# Nanobody variants against a MIP18 family-like protein

The target is a MIP18 family-like domain-containing protein from Sphingobacteriaceae.

Target sequence: MASFDITDPNSFLKEQMMETLRLVMDPELHINIIDLGLVYGIEIEAPKKRVKVEMTLSSSYCPMGESIVSAVKNCIEGHYEGYEATVDLVWEPVWSYDSITDEGKRLLGL

Starting nanobody, numbered sequentially rather than by an antibody scheme: QVQLQESGGGLVQAGGSLRLSCAASGYTGEFRSMAWYRQAPGKEREFVAAILRNGITFYADSVKGRFTISRDNAKNTVYLQMNSLKPEDTAVYYCAASIYEGGILIQYWGQGTQVTVSS

The two are predicted to dock like this:
């Protein structure tokens, strides 16, 4: 479970958005991007209804990268009326075994 | 029934190399993942390396750059090439393989093979 910071006024919405993003599947691994640990963070500007999703891909040369980015944006904007979502692809930290949640490891059989 | 059989363990001097093999029998499909774990005396079993059905590999930090996992796609066999071996690599190495069918994950384990690295 992701850390819960009660001093962050958007922490419940962030947790809700993280849960919603479980609907987005990695097309190569067929496991949701949250349990794969691909989403590193969510930043919300609630008065402006803007959200930035910081995430990575399982490979920097993944041919389905644009598809995943579009799916994340559409997933957030489709479930949170009025929100504008942007995806910030990052390559640090490098996605690794330790990035994967306990459930993701279970789903992968690790 | 699915069975995993490890081979290739033994005694080797520090700096040497070994190649472990794990052959699966009793399953005709494709495993979701195959992996190597190890357990040294008095320690908990720890993750070493894994290969997923799509070919993506993972390594524990302690073996990155020295160990390489690979798989023969014509056979349900996984390999672990272990180079630049150190005394701390001494352990029983276990092969594991996982199947995901009907919404259920099933994991199989081999009996283990001893690797001993002498200084």
């Amino acid at each position: 479970m992701a850390s819960f910071d009660i001093t962050d006024p958007n922490s419940f919405l962030k947790e809700q958005m993280m849960e919603t993003l479980r609907l987005v599947m990695d097309p190569e691994l067929h496991i949701n991007i949250i349990d794969l640990g691909l989403v590193y963070g969510i930043e919300i500007e609630a008065p402006k209804k803007r959200v930035k999703v910081e995430m990575t891909l399982s490979s920097s040369y993944c041919p389905m990268g644009e598809s995943i980015v579009s799916a994340v944006k559409n997933c957030i904007e489709g479930h949170y009326e009025g929100y504008e979502a942007t995806v910030d692809l990052v390559w640090e930290p490098v996605w690794s075994y330790d990035s994967i949640t306990d459930e993701g490891k279970r789903l992968l059989g690790l | 029934q699915v069975q995993l059989q490890e081979s290739g363990g033994g005694l080797v001097q520090a700096g040497g190399s070994l190649r472990l093999s794990c052959a699966a029998s009793g399953y005709t499909g494709e495993f979701r993942s195959m992996a190597w774990y190890r357990q040294a005396p008095g320690k908990e079993r720890e993750f070493v390396a894994a290969i997923l059905r799509n070919g993506i590999t993972f390594y524990a930090d302690s073996v990155k750059g020295r160990f390489t996992i690979s798989r023969d796609n014509a056979k349900n066999t996984v390999y672990l090439q272990m180079n630049s071996l150190k005394p701390e690599d001494t352990a029983v190495y276990y092969c594991a393989a996982s199947i995901y069918e009907g919404g259920i994950l099933i994991q199989y384990w081999g009996q283990g093979t001893q690797v001993t690295v002498s200084s």

Every structure and binding outcome here comes from computation, not measurement.

## 1. Arg53Ser and Tyr100Ile

Neither binder Arg53 in CDR2 nor Tyr100 in CDR3 holds a steady contact with the target. Our model estimates that Arg53Ser with Tyr100Ile boosts binding over the starting design, and the pair becomes the baseline. Ser53 remains unengaged and the new Ile100 only grazes target Leu107, so the contacts do little to explain the gain.

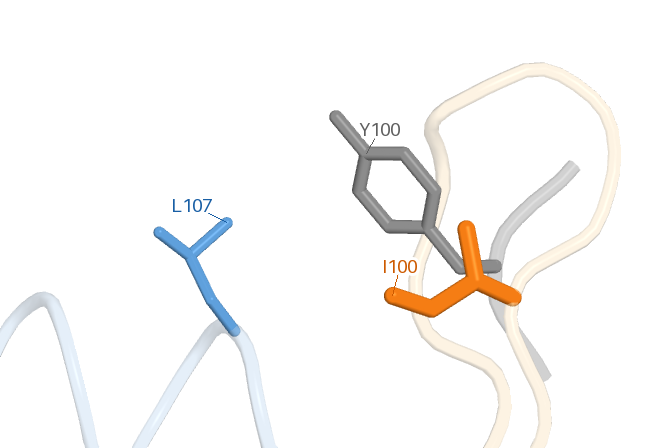
Tyr100Ile beside target Leu107, with the old side chain gray, the new one orange and the target blue. The close-ups each come from a single predicted structure, whose polar contacts are dashed; some don't hold up in repeat predictions, and the text doesn't count them.

## 2. Ser33Asp

Binder Ser33, in CDR1, hydrogen-bonds to the backbone of target Leu108 and Gly109. Ser33Asp likely makes the nanobody a far looser binder than the baseline. No reliable pose emerges. A serine hydroxyl can donate a hydrogen bond to a backbone carbonyl, whereas charged aspartate cannot, and its extra size may add to the trouble.

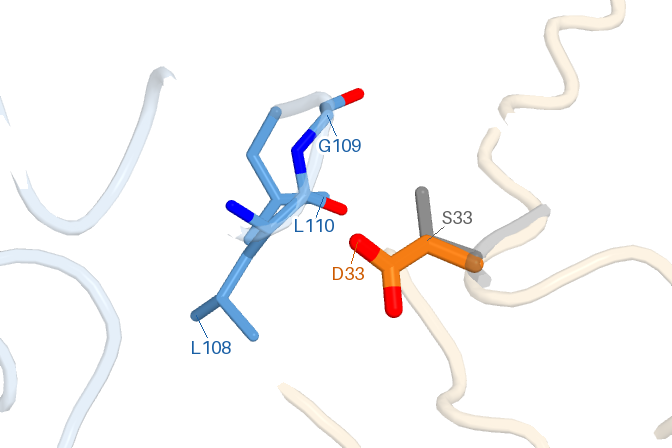
Ser33Asp laid onto the earlier pose, with target Leu108, Gly109 and Leu110.

## 3. Ile56Thr and Ser98Gln

Binder Ile56 in CDR2 rests against target Trp95, while Ser98 in CDR3 sits against target Gly109 and hydrogen-bonds to its backbone. With Ile56Thr and Ser98Gln in place, the binder is predicted to underperform the baseline badly. The model cannot place it with confidence. Threonine offers less hydrophobic surface and glutamine needs more room, so either could be responsible.

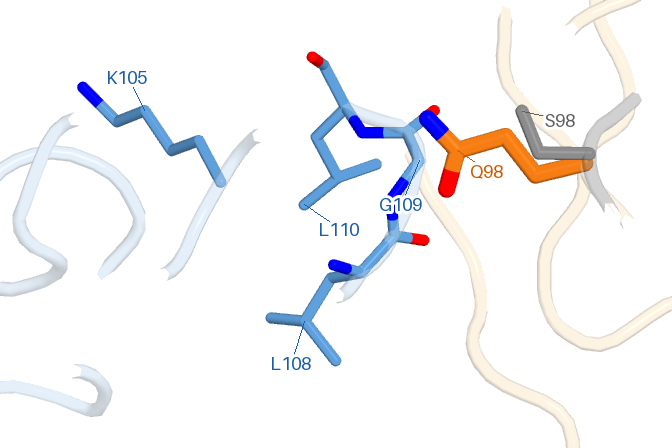
Ser98Gln laid onto the earlier pose, with target Lys105, Leu108, Gly109 and Leu110.

## 4. Asn54Gly and Gln107Arg

In the baseline, binder Asn54 in CDR2 hydrogen-bonds to target Glu28, and Gln107 in CDR3 to the backbone of target Gly109. The predicted affinity of the Asn54Gly and Gln107Arg variant comes out ahead, and both mutations are carried forward.

Gly54 has no steady contact, but Arg107 lies against target Leu110 and bonds to its backbone. Binder Leu52 also gains contact with that leucine. Because Leu110 ends the modelled target chain, a positive side chain may suit its terminal carboxylate, although the two mutations' contributions cannot be separated.

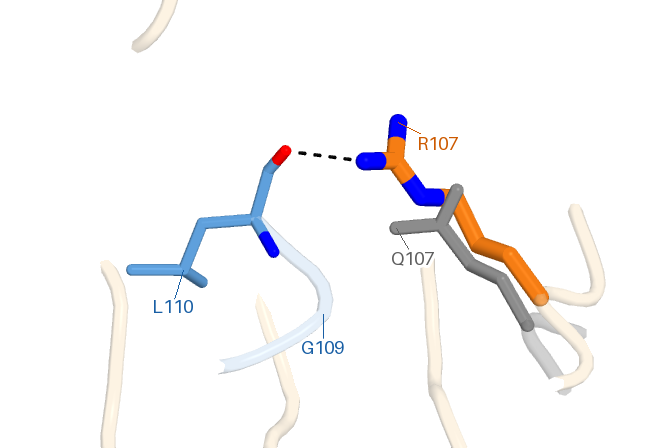
Gln107Arg with target Gly109 and Leu110.

## 5. Ser53Arg and Ser98Asn

Binder Ser53 has no steady partner, while Ser98 touches and hydrogen-bonds to target Gly109. For Ser53Arg with Ser98Asn, the model reports severely impaired binding. The restored Arg53 stays unengaged and Asn98 keeps serine's contacts, but binder Arg107 loses its packing against target Leu110. The larger asparagine may disturb that neighborhood, though so modest a change hardly explains so large a drop.

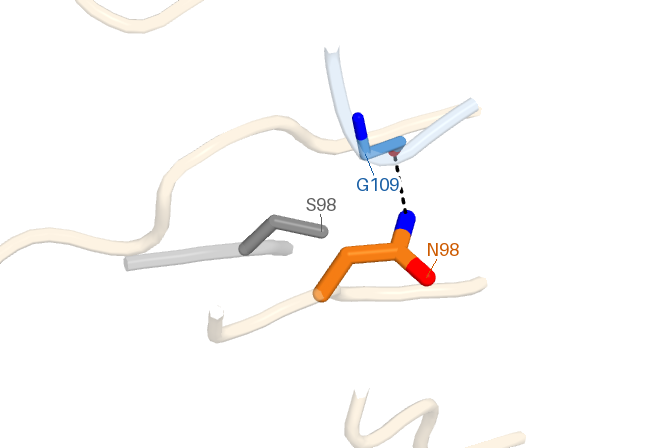
Ser98Asn with target Gly109.

## 6. Ala35Phe and Leu105Ser

Binder Ala35 in CDR1 just brushes target Leu110, and Leu105 in CDR3 leans on target Gly109. Introducing Ala35Phe and Leu105Ser is expected to lower binding sharply. There is no dependable pose to inspect. Phenylalanine may crowd the end of the target chain, serine may give up useful packing, or both.

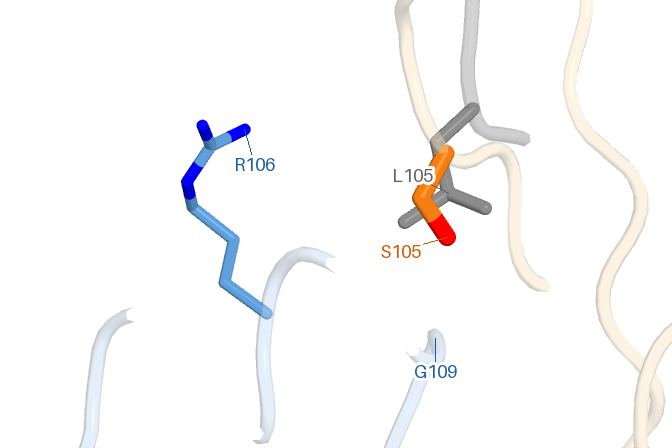
Leu105Ser laid onto the earlier pose, with target Arg106 and Gly109.

## 7. Arg107Ile

Binder Arg107 holds target Leu110 through packing and a backbone hydrogen bond. Our model estimates that Arg107Ile diminishes binding. Isoleucine only skims target Gly109; binder Leu52 also loses touch with target Leu110, and binder Ser98 loses its bond to Gly109. This position seems to want a long hydrogen-bond donor, which glutamine and arginine both provide.

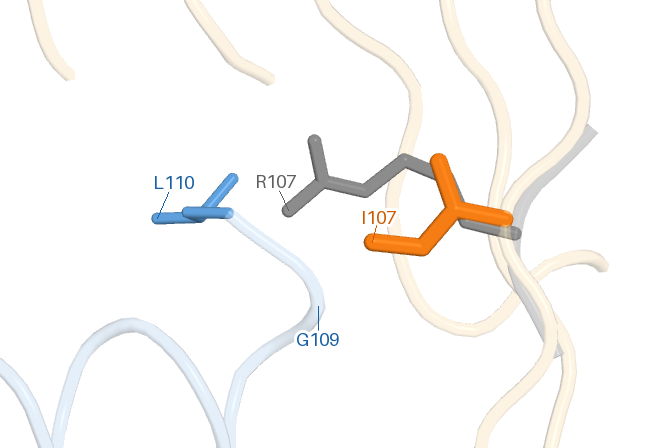
Arg107Ile with target Gly109 and Leu110.

## 8. Gly54Asp and Ser98Asn

Binder Gly54 makes no lasting contact, whereas Ser98 nestles against target Gly109 and bonds to its backbone. Together, Gly54Asp and Ser98Asn likely make a much looser binder than the baseline. The pose is uncertain. Asn98 is shared with variant 5, which makes it a suspect, but an aspartate at binder position 54 might also repel target Glu28.

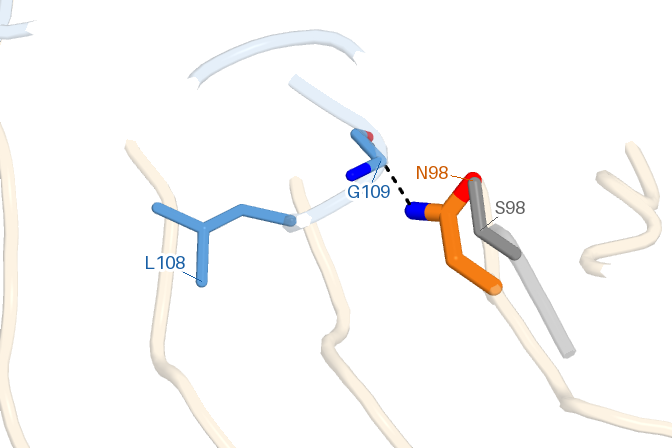
Ser98Asn with target Leu108 and Gly109.

## 9. Phe58Leu

Binder Phe58, in CDR2, spreads across target Trp95, Ser96, Tyr97, Ile100 and Leu110. With Phe58Leu in place, the binder is predicted to outperform the baseline, and the mutation is kept.

Leu58 retains target Trp95, Tyr97 and Ile100, while binder Leu52 gains contact with target Leu29. A smaller hydrophobic side chain may let CDR2 settle more comfortably, even though it touches less of the target itself.

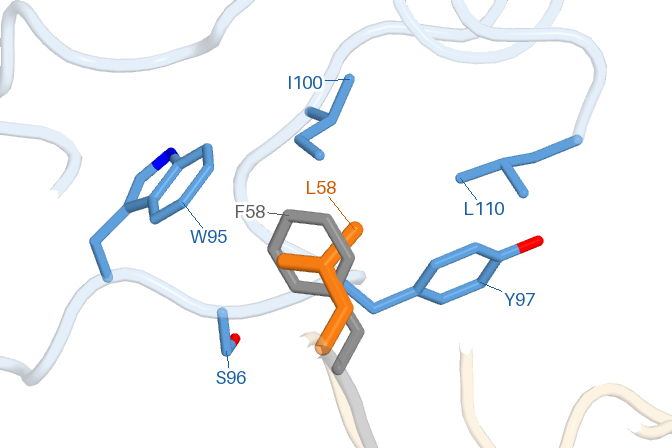
Phe58Leu with target Trp95, Ser96, Tyr97, Ile100 and Leu110.

## 10. Ser33Asp and Tyr59Arg

Binder Ser33 now bonds to the backbone of target Leu108, and Tyr59 in CDR2 lightly touches target Tyr97. The computed affinity of the Ser33Asp and Tyr59Arg variant comes out far behind the baseline. No convincing pose is found. Ser33Asp alone was similarly costly in variant 2, so little can be concluded about Arg59.

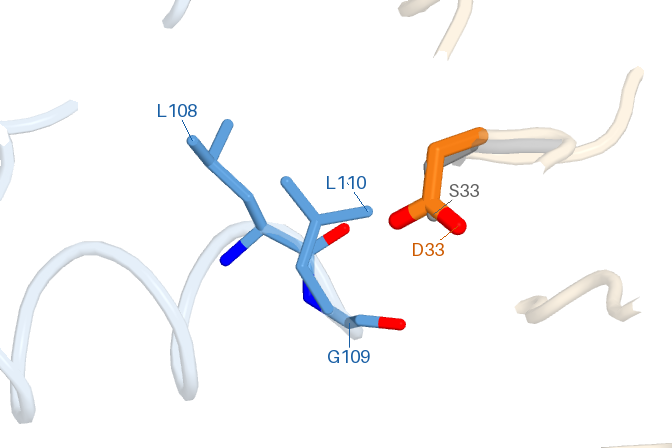
Ser33Asp laid onto the earlier pose, with target Leu108, Gly109 and Leu110.

## 11. Ala50Ile

Binder Ala50, in CDR2, sits against target Leu110. For Ala50Ile, the model reports greatly impaired binding. It cannot settle on a pose. Alanine's methyl group probably fills the available space already, leaving no room for a branched side chain, however well its hydrophobic character matches leucine.

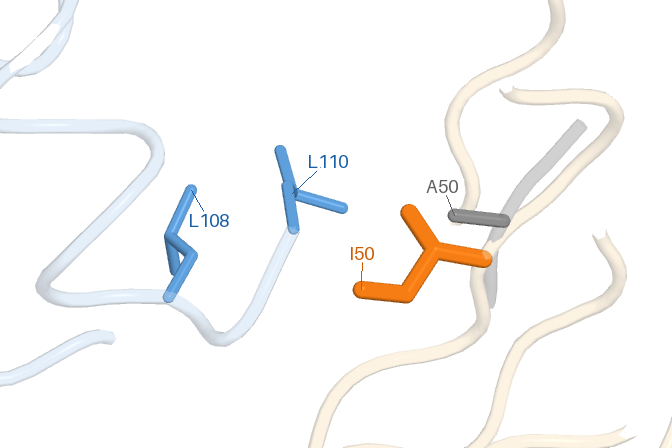
Ala50Ile with target Leu108 and Leu110.

## 12. Ser33Thr and Ala50Ser

Binder Ser33 bonds to the backbone of target Leu108, and binder Ala50 meets target Leu110. Introducing Ser33Thr and Ala50Ser is expected to lower binding. Thr33 keeps the hydrogen bond and adds packing against Leu110, but Ser50 scarcely reaches that leucine. The cost could come from a hydroxyl at a hydrophobic contact or from crowding by threonine's extra methyl.

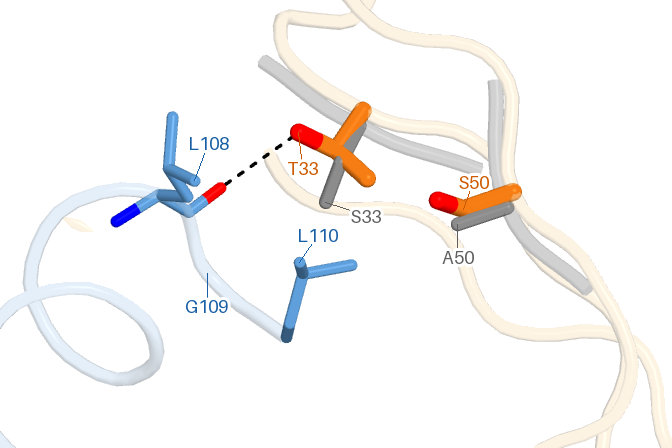
Ser33Thr and Ala50Ser with target Leu108, Gly109 and Leu110.

## 13. Ile56Val and Ser98Thr

Binder Ile56 now rests on target Leu29, while binder Ser98 still touches and bonds to target Gly109. Our model estimates that Ile56Val with Ser98Thr leaves binding about the same, and the baseline stays. Val56 reaches target Leu29 and Trp95, and Thr98 preserves serine's contacts, although binder Leu105 loses Gly109. Both mutations conserve side-chain chemistry, which probably explains why the pair is tolerated.

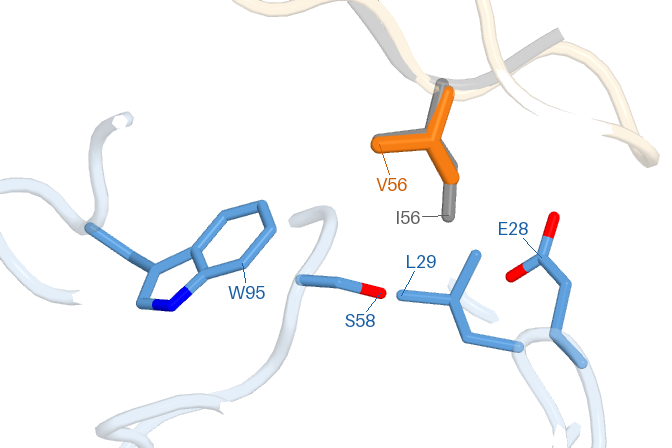
Ile56Val with target Glu28, Leu29, Ser58 and Trp95.

## 14. Ser33Glu and Ser98Asn

Binder Ser33 and Ser98 bond to the target backbone at Leu108 and Gly109, respectively. Ser33Glu with Ser98Asn likely gives a far looser binder than the baseline. Asn98 keeps its bond but not its packing, and Glu33 only grazes Leu108. Binder Arg32 and Leu58 lose their packing against target Leu108 and Tyr97, respectively, and binder Arg107 loses its bond to target Leu110. Larger side chains may be prying the surfaces apart.

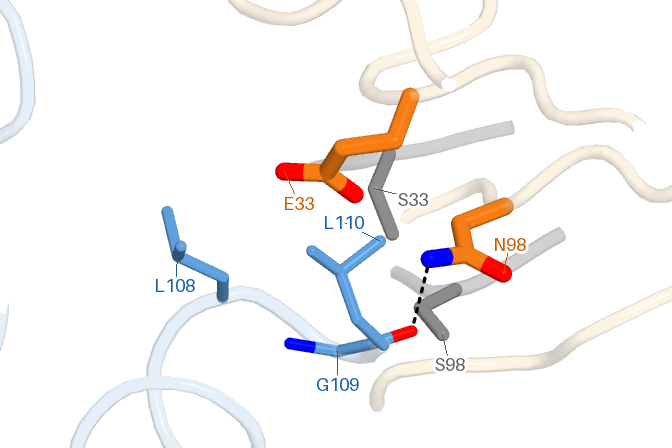
Ser33Glu and Ser98Asn with target Leu108, Gly109 and Leu110.

## 15. Arg32Tyr and Ala35Ile

Binder Arg32, in CDR1, bonds to the backbone of target Leu29 and Leu107 and lies against Leu108; binder Ala35 brushes target Leu110. With Arg32Tyr and Ala35Ile in place, the binder is predicted to underperform the baseline.

Tyr32 keeps arginine's contacts except the Leu107 bond. Ile35 presses against Leu110, and binder Leu58 gains target Ser96. However, binder Ser98 lets go of target Gly109, and binder Arg107 loses its bond to Leu110. The added packing apparently does not repay the lost hydrogen bonds.

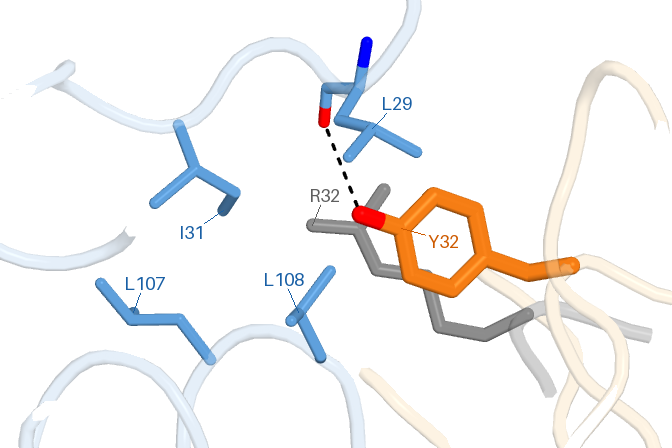
Arg32Tyr with target Leu29, Ile31, Leu107 and Leu108.

## 16. Ala35Phe

Binder Ala35, with its faint contact to target Leu110, now changes alone. The predicted affinity of the Ala35Phe variant comes out far behind the baseline. The pose shifts, bringing Phe35 against target Leu29 and binder Ile56 against target Ser58. Binder Arg32 loses its hold on target Leu107 and Leu108, and binder Ser98 its bond to target Gly109. The ring seems too large for the earlier arrangement, which could also account for variant 6.

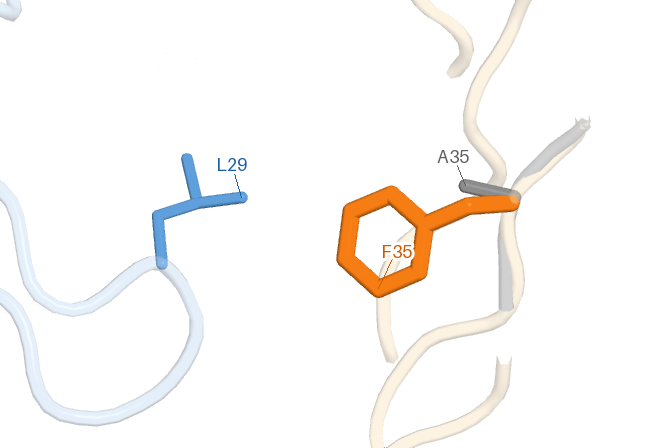
Ala35Phe with target Leu29, the old binder laid onto the new pose.

## 17. Ser33Arg and Ile56Tyr

Binder Ser33 bonds to the backbone of target Leu108, and binder Ile56 contacts target Leu29. For Ser33Arg with Ile56Tyr, the model reports heavily impaired binding. No trustworthy pose results. Crowding at position 33 would fit the other variants there, but tyrosine also adds bulk and may share the blame.

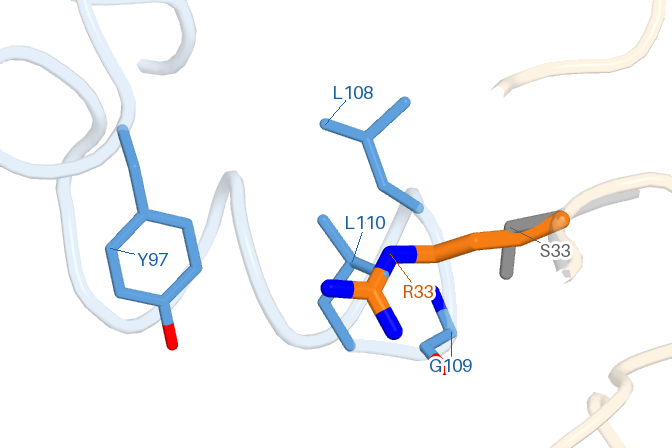
Ser33Arg laid onto the earlier pose, with target Tyr97, Leu108, Gly109 and Leu110.

## 18. Leu58Tyr

Binder Leu58 sits among target Trp95, Tyr97 and Ile100. Introducing Leu58Tyr is expected to lower binding steeply. The model finds no secure placement. Since phenylalanine was accommodated here earlier, the ring alone is an unlikely explanation; tyrosine's hydroxyl may lack room or a partner in this hydrophobic patch.

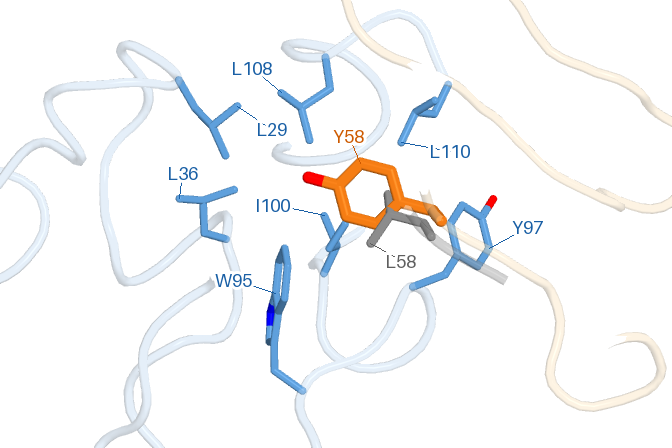
Leu58Tyr with target residues including Trp95, Tyr97, Ile100 and Leu110.

## The resulting design

Variant 9 is the best overall, carrying Arg53Ser, Asn54Gly, Phe58Leu, Tyr100Ile and Gln107Arg. Its predicted binding is far better than the starting design's, and its interface is modelled with moderate confidence.

Final sequence: QVQLQESGGGLVQAGGSLRLSCAASGYTGEFRSMAWYRQAPGKEREFVAAILSGGITLYADSVKGRFTISRDNAKNTVYLQMNSLKPEDTAVYYCAASIIEGGILIRYWGQGTQVTVSS

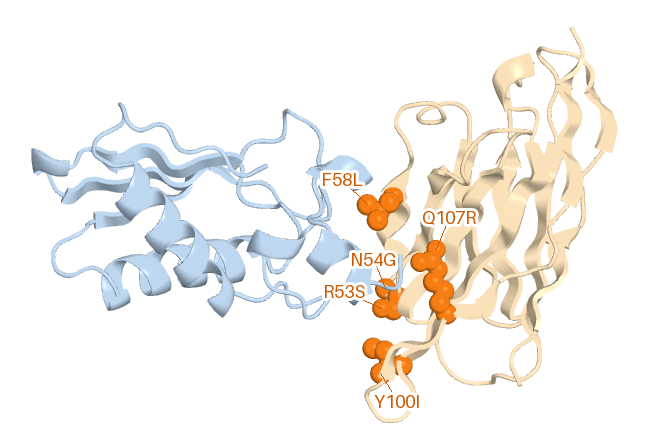
The final complex, with the target pale blue, the binder pale orange and side chains that differ from the start as orange spheres.

## What this target wants from a binder

The predictions favor a binder that hydrogen-bonds to the backbone of the target's last residues, Leu107 to Leu110. Binder Arg32 and Arg107 supply long donors, while Ser33 and Ser98 supply small hydroxyls, with threonine apparently tolerated at 98. Alanines at binder positions 35 and 50 seem to leave room for target Leu110.

They also favor medium-sized hydrophobic side chains in CDR2: Leu58 against target Trp95, Tyr97 and Ile100, and Leu52 and Ile56 (or valine at 56) against target Leu29. Binder Phe47 and Leu105 add packing against target Tyr97 and Gly109, respectively, although their separate worth is untested.

Single mutations argue against aspartate at binder position 33, bulk at 35 or 50, tyrosine at 58 and isoleucine at 107. Paired mutations suggest, less firmly, avoiding glutamate or arginine at 33 and amides at 98. In these predictions, extra packing does not make up for disturbing the hydrogen bonds to the end of the target chain.